The target was S-ribosylhomocysteine lyase from Bifidobacterium longum. The site lay mostly on its beta strands, with adjoining loops and helical residues near the N-terminus.

Target sequence: MAEETAEKPVVESFQLDHTKVKAPYVRYIDTETGPHGDVISNYDLRLTQPNKQAIPTGGLHTIEHTIAVLLRERIPGYIDCSPFGCRTGFHLLTWGTHPTEEVAKALKESLEFIAYKATWDDVPATTEKSCGNYRDHSLFTAKEWAKQILEEGISSDPFERKVV

Starting 65-residue minibinder: MTEEQRRRLRALRDEMRAFAQRNPDTSFNALRTMIRALYGVKSLDQLTEEDADEVFAMLEKRAKR

Predicted complex (target, then binder):
């Protein structure tokens, strides 16, 4: 019987009050440990303020495809990055645990590439064969929203602005 | 795969969907990806009965966290 639940912090990922956060930010959600001791960490990569702005689907889709490559190159142990249904951010999974400052810097560098350097050649899987909705892509929108997010600054903390 | 194993796999998928509905920052796909990575399987139907039991326990624990 686990006697520790009363002393553990409230699980913020399950109980997050979206009205209290100040996007853009990186938030550590939690970890899970597998049967062999391997650890997966979960992060909230919040790009727009919840309930205020949602990234248009074409831009989000293009960011999704592009950022998967960019974060894999920059985060050791990268597993997956998938969008929230509300279109305000992404759920990042990694092997091991990384400081949110390091994840935020990787996200910043990735968005800088999207905003200022990416071309369609940098957006993978945009064909009818490779993508389930290949027409719903917009590099222009992806770049415009990346620029906005960078201009607002990516915080390593969801509640107090600590822009990296 | 036996009918009992098939039923248990369906129950696991249903629980994962219900969990994702209750937890808006956790999608079914993200949860599935995490489980497949943790257990080294290419799909959920490759989980052993023991691993599937552990996943159910994990989901219960996460629901309380």
């Amino acid at each position: 019987m686990a006697e520790e639940t009363a002393e553990k912090p409230v699980v913020e990922s399950f109980q997050l009050d979206h009205t209290k956060v100040k996007a853009p930010y990186v938030r550590y959600i939690d970890t899970e440990t597998g049967p062999h001791g391997d650890v997966i960490s979960n992060y909230d990569l919040r790009l727009t303020q919840p309930n205020k702005q949602a990234i248009p689907t074409g831009g989000l889709h293009t960011i999704e495809h592009t950022i998967a490559v960019l974060l894999r190159e920059r985060i050791p142990g990268y597993i997956d990055c998938s969008p929230f249904g509300c279109r305000t951010g992404f759920h990042l999974l990694t092997w091991g645990t990384h400081p949110t400052e390091e994840v935020a810097k990787a996200l910043k560098e990735s968005l800088e590439f999207i905003a200022y350097k990416a071309t369609w050649d940098d957006v993978p899987a945009t064909t009818e064969k490779s993508c389930g909705n290949y027409r719903d892509h917009s590099l222009f929108t992806a770049k415009e929203w990346a620029k906005q997010i960078l201009e607002e600054g990516i915080s390593s903390d969801p509640f107090e602005r600590k822009v990296v | 795969m036996t009918e009992e194993q098939r039923r248990r796999l369906r129950a696991l998928r249903d629980e994962m969907r219900a969990f994702a509905q209750r937890n808006p920052d956790t999608s079914f796909n993200a949860l599935r990806t995490m489980i497949r990575a943790l257990y080294g399987v290419k799909s959920l139907d490759q989980l052993t009965e023991e691993d599937a039991d552990e996943v159910f326990a994990m989901l219960e624990k996460r629901a309380k966290r």

All complexes here were modelled, so both the structures and the binding outcomes are predictions, not measurements. Each step mutated the best design so far, called the template.

## Step 1: A30M, L38F, M58F

Binder A30 and L38, on helix 2, rested against target H91 and G34/I40 respectively, while M58 on helix 3 met target E32. The triple mutant scored level with the template and was dropped. In a shifted pose, M30 added target N42 and F38 added target E32, D38 and W95, but F58 made only glancing contact. Gains and losses may have cancelled.

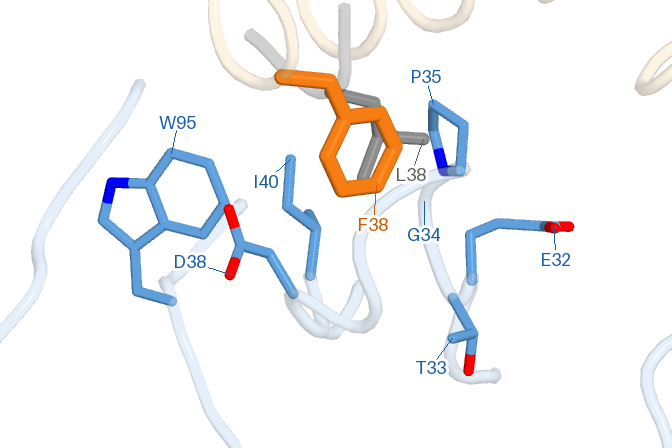
L38F, with the old side chain gray, the new one orange, and target residues including E32, I40 and W95 blue. Dashes in these pictures mark polar contacts in a single prediction; the description keeps to bonds found in a majority of the models.

## Step 2: N29H

Binder N29, on helix 2, had no lasting target contact. Histidine scored slightly above it and entered the template. Its new hydrogen bond to target D80 may explain the small gain.

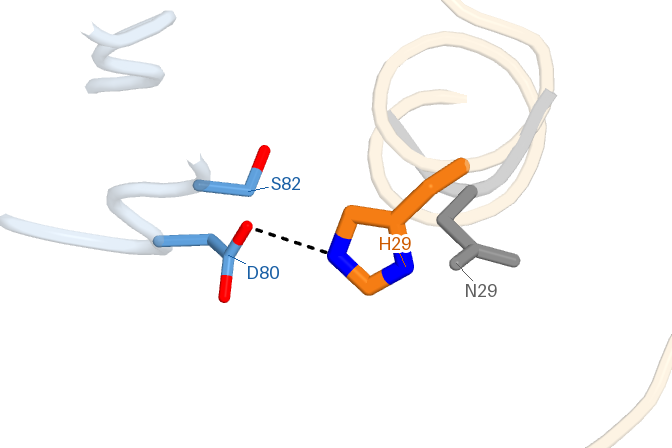
N29H beside target D80 and S82.

## Step 3: H29L

Leucine replaced the histidine bonded to target D80. The modelled interaction was essentially unchanged, so H29 stayed. Leucine found no stable partner, while binder R22 and N23 picked up target F14 and S13. Either these compensated or the hydrogen bond was worth little.

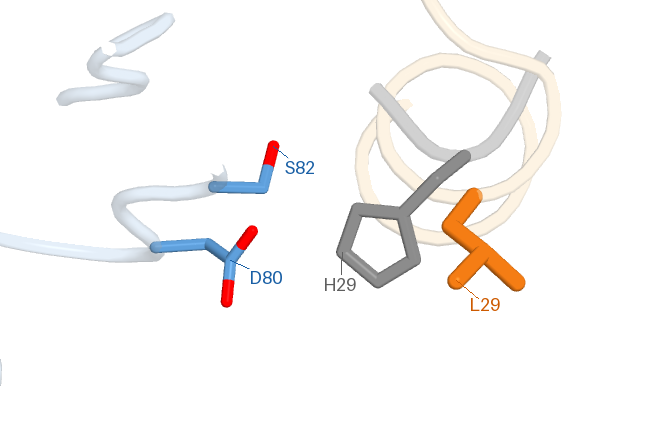
H29L beside target D80 and S82.

## Step 4: S27T, L38W, M58F

Binder loop residue S27 had no regular partner, L38 touched target E32, G34 and I40, and M58 touched E32. The combination scored about even and was not kept. W38 covered a wider patch and hydrogen-bonded to the backbone of target D38, while T27 and F58 only grazed the surface. The pose shifted and binder D25 lost its links to target H18 and R46, leaving tryptophan's own effect unclear.

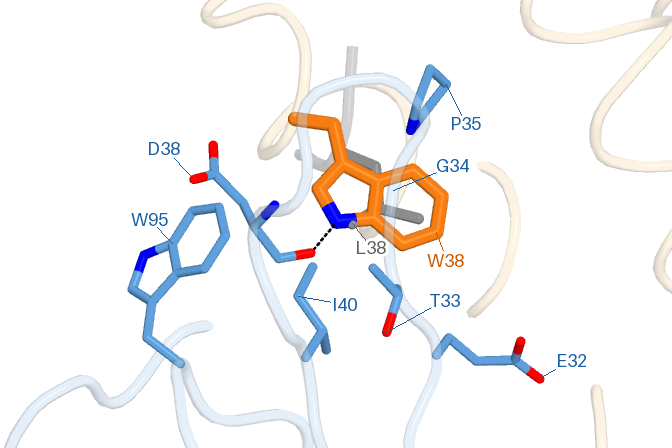
L38W among target E32, P35, D38, I40 and W95.

## Step 5: L38F

Binder L38, still against target E32, G34 and I40, was now mutated alone. This design was expected to be a stronger binder and became the template. The ring added target T33, P35, D38 and W95, probably covering this patch better because glycine and its neighbours left room for a broad, flat group. Binder D25 also traded target H18 and R46 for I29 and N42. In step 1, the accompanying mutations had apparently masked the benefit.

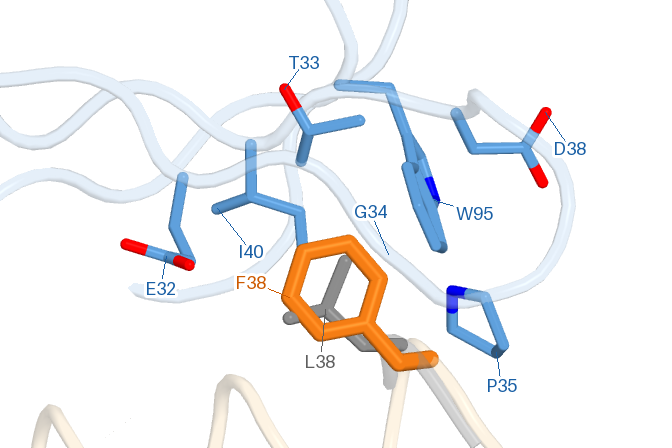
L38F among target G34, P35, I40 and W95.

## Step 6: N23D

Binder N23, in the loop before helix 2, only brushed target S13. With aspartate the modelled interaction got weaker, and asparagine was retained. D23 settled against target Q15, while binder P24 lost Q15 and D25 lost target I29 and N42. The loop's rearrangement may have been the cost.

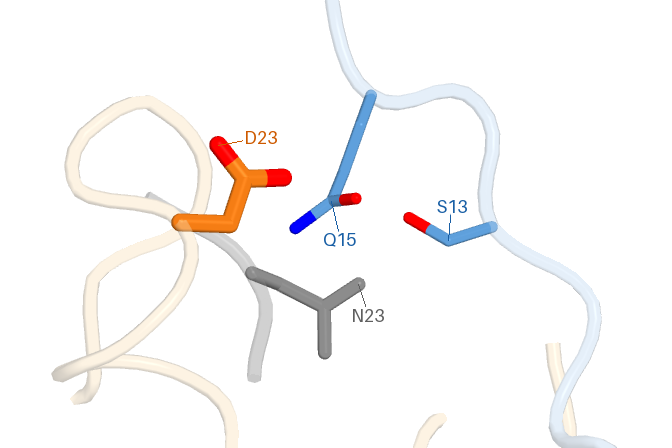
N23D near target S13 and Q15, with the old binder overlaid on the new pose.

## Step 7: R65M

The binder's terminal R65 formed a salt bridge with target E32. Methionine was expected to help and was carried forward. It made no persistent contact, and nothing else changed at the interface, so the contacts did not explain the gain.

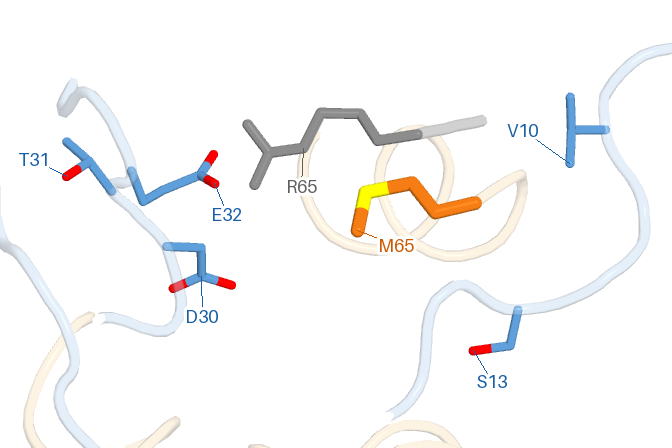
R65M near target V10, S13, D30 and E32.

## Step 8: F38M

Binder F38 lay across target E32 through P35, plus I40 and W95. Methionine scored slightly below it, so phenylalanine stayed. M38 reached only E32 and G34, suggesting that a thin, flexible chain could not match the ring's coverage.

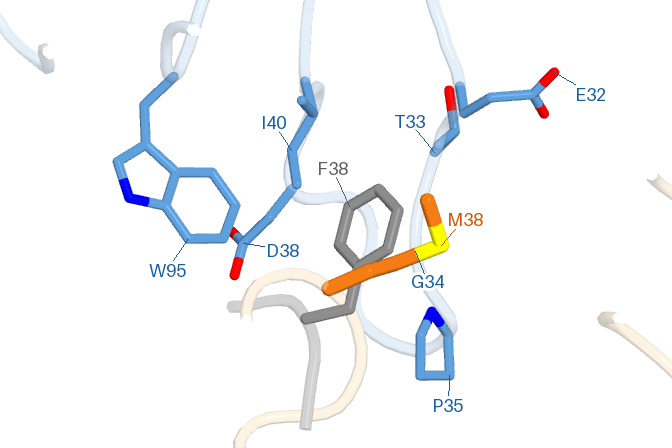
F38M among target E32, G34, I40 and W95.

## Step 9: D25N, A37F, F38K

Binder loop residue D25 paired with target R27, A37 on helix 2 nestled against target I79 and W95, and F38 filled its patch. The mutant was expected to be a far weaker binder and was discarded. No reliable pose emerged. A lost salt bridge, crowding at 37 and a buried charge at 38 were all plausible causes, but none was isolated.

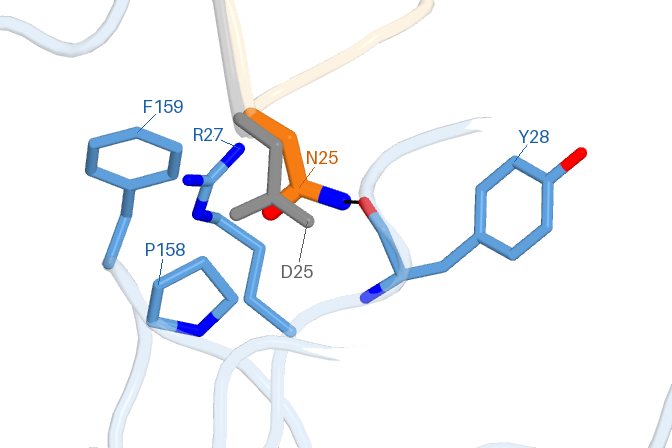
D25N with target R27, Y28, P158 and F159, the old binder overlaid on the new pose.

## Step 10: T26S, K61R, M65R

Binder loop residue T26 skimmed target H91, while K61 on helix 3 and M65 had no consistent partners. Together the mutations scored above the template, and all three were adopted. S26 still skimmed H91, R61 lightly touched target E32, and R65 restored the salt bridge to E32. Arginines plausibly suited this acidic area, but removing R65 had been favorable in step 7, so the bridge alone could not be credited.

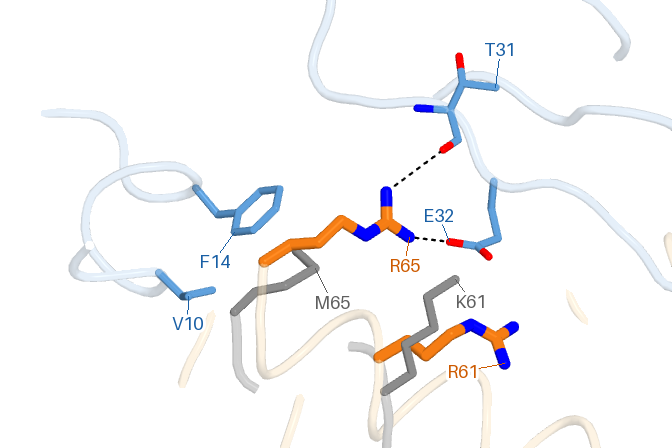
M65R and K61R near target V10, F14, T31 and E32.

## Step 11: N23D

In this template, binder N23 had no settled contact. Aspartate made no appreciable difference to the prediction and was left out. It just reached target Q15, and binder D25 kept its partners, perhaps explaining why the earlier penalty did not recur.

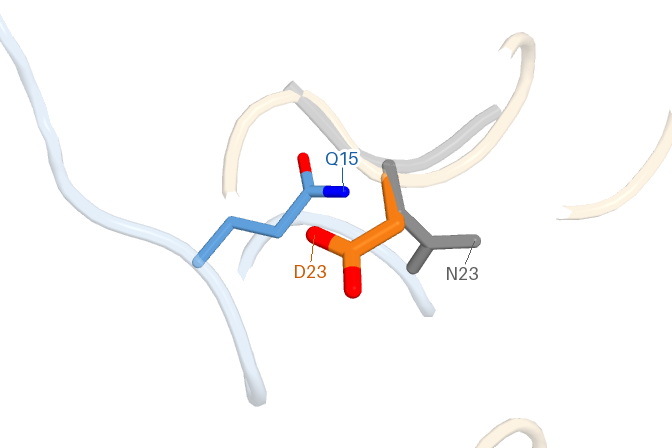
N23D beside target Q15.

## Step 12: A63Y

Binder A63, on helix 3, did not engage the target. Tyrosine was expected to hurt, so alanine remained. Y63 scarcely met target V11, while binder D25 exchanged target I29 and N42 for H18 and R46 and approached the like-charged D44. Any penalty from the added bulk was probably indirect.

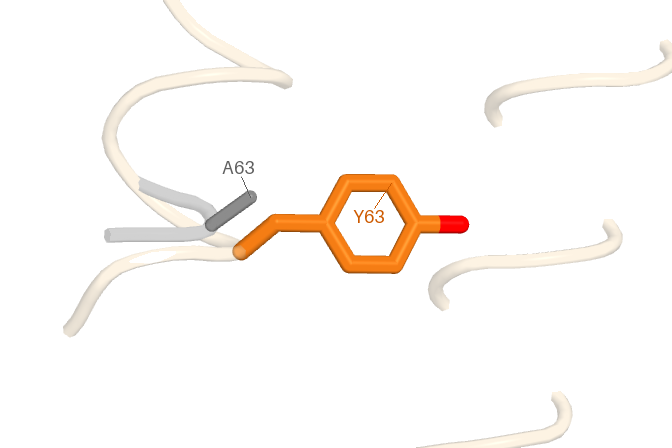
A63Y, with no target residue near enough to draw.

## Step 13: A30M

Binder A30 made marginal contact with target L93. The modelled interaction held steady with methionine, and the template stood. M30 leaned more fully on L93, but binder H29 lost target S82 and A37 lost target I79, possibly offsetting the extra packing.

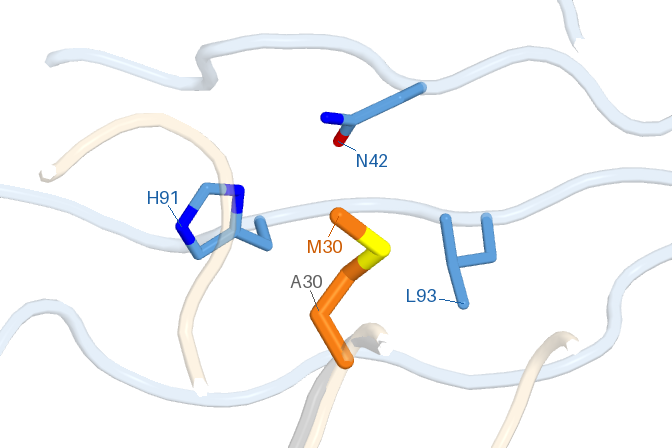
A30M near target N42, H91 and L93.

## Step 14: F38Y

Binder F38 contacted target E32 through P35, V39, I40 and W95. Tyrosine scored far below it and was rejected. The complex had no dependable pose to inspect. Burying a hydroxyl without a hydrogen-bond partner might have been responsible, since size alone fitted poorly with the tolerance of tryptophan in step 4.

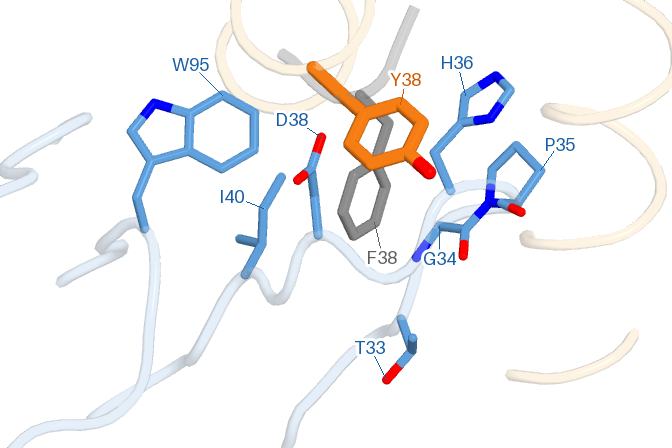
F38Y with target P35, H36, I40 and W95.

## The final design

The best design came from step 10 and scored far above the start. Its net mutations were T26S, N29H, L38F and K61R.

Final sequence: MTEEQRRRLRALRDEMRAFAQRNPDSSFHALRTMIRAFYGVKSLDQLTEEDADEVFAMLERRAKR

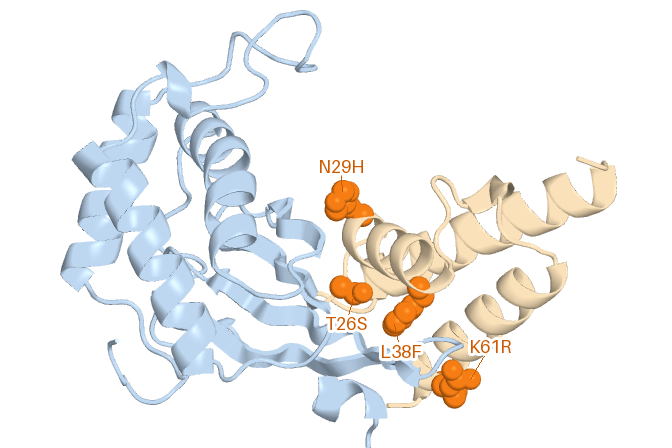
The final complex, with the target pale blue, the binder pale orange, and side chains differing from the start as orange spheres.

The predictions favored a closely packed helix 2, with phenylalanine at binder position 38 over target G34, P35, I40 and W95. Binder T33, M34, A37 and Y39 completed that surface, though none was tested alone. Histidine at 29, facing target D80, offered a slight edge over asparagine, but leucine did about as well.

Complementary charges flanked this core: binder D25 met target R27, and binder R62 and R65 met the acidic target D30/E32 patch, although R65 was dispensable in one background. S26 and R61 were favored only as a package with R65.

The predictions argued against tyrosine at 38 or 63, the D25N/A37F/F38K combination and, mildly, methionine at 38. Aspartate at 23 was neutral at best, and enlarging position 30 to methionine brought no predicted gain.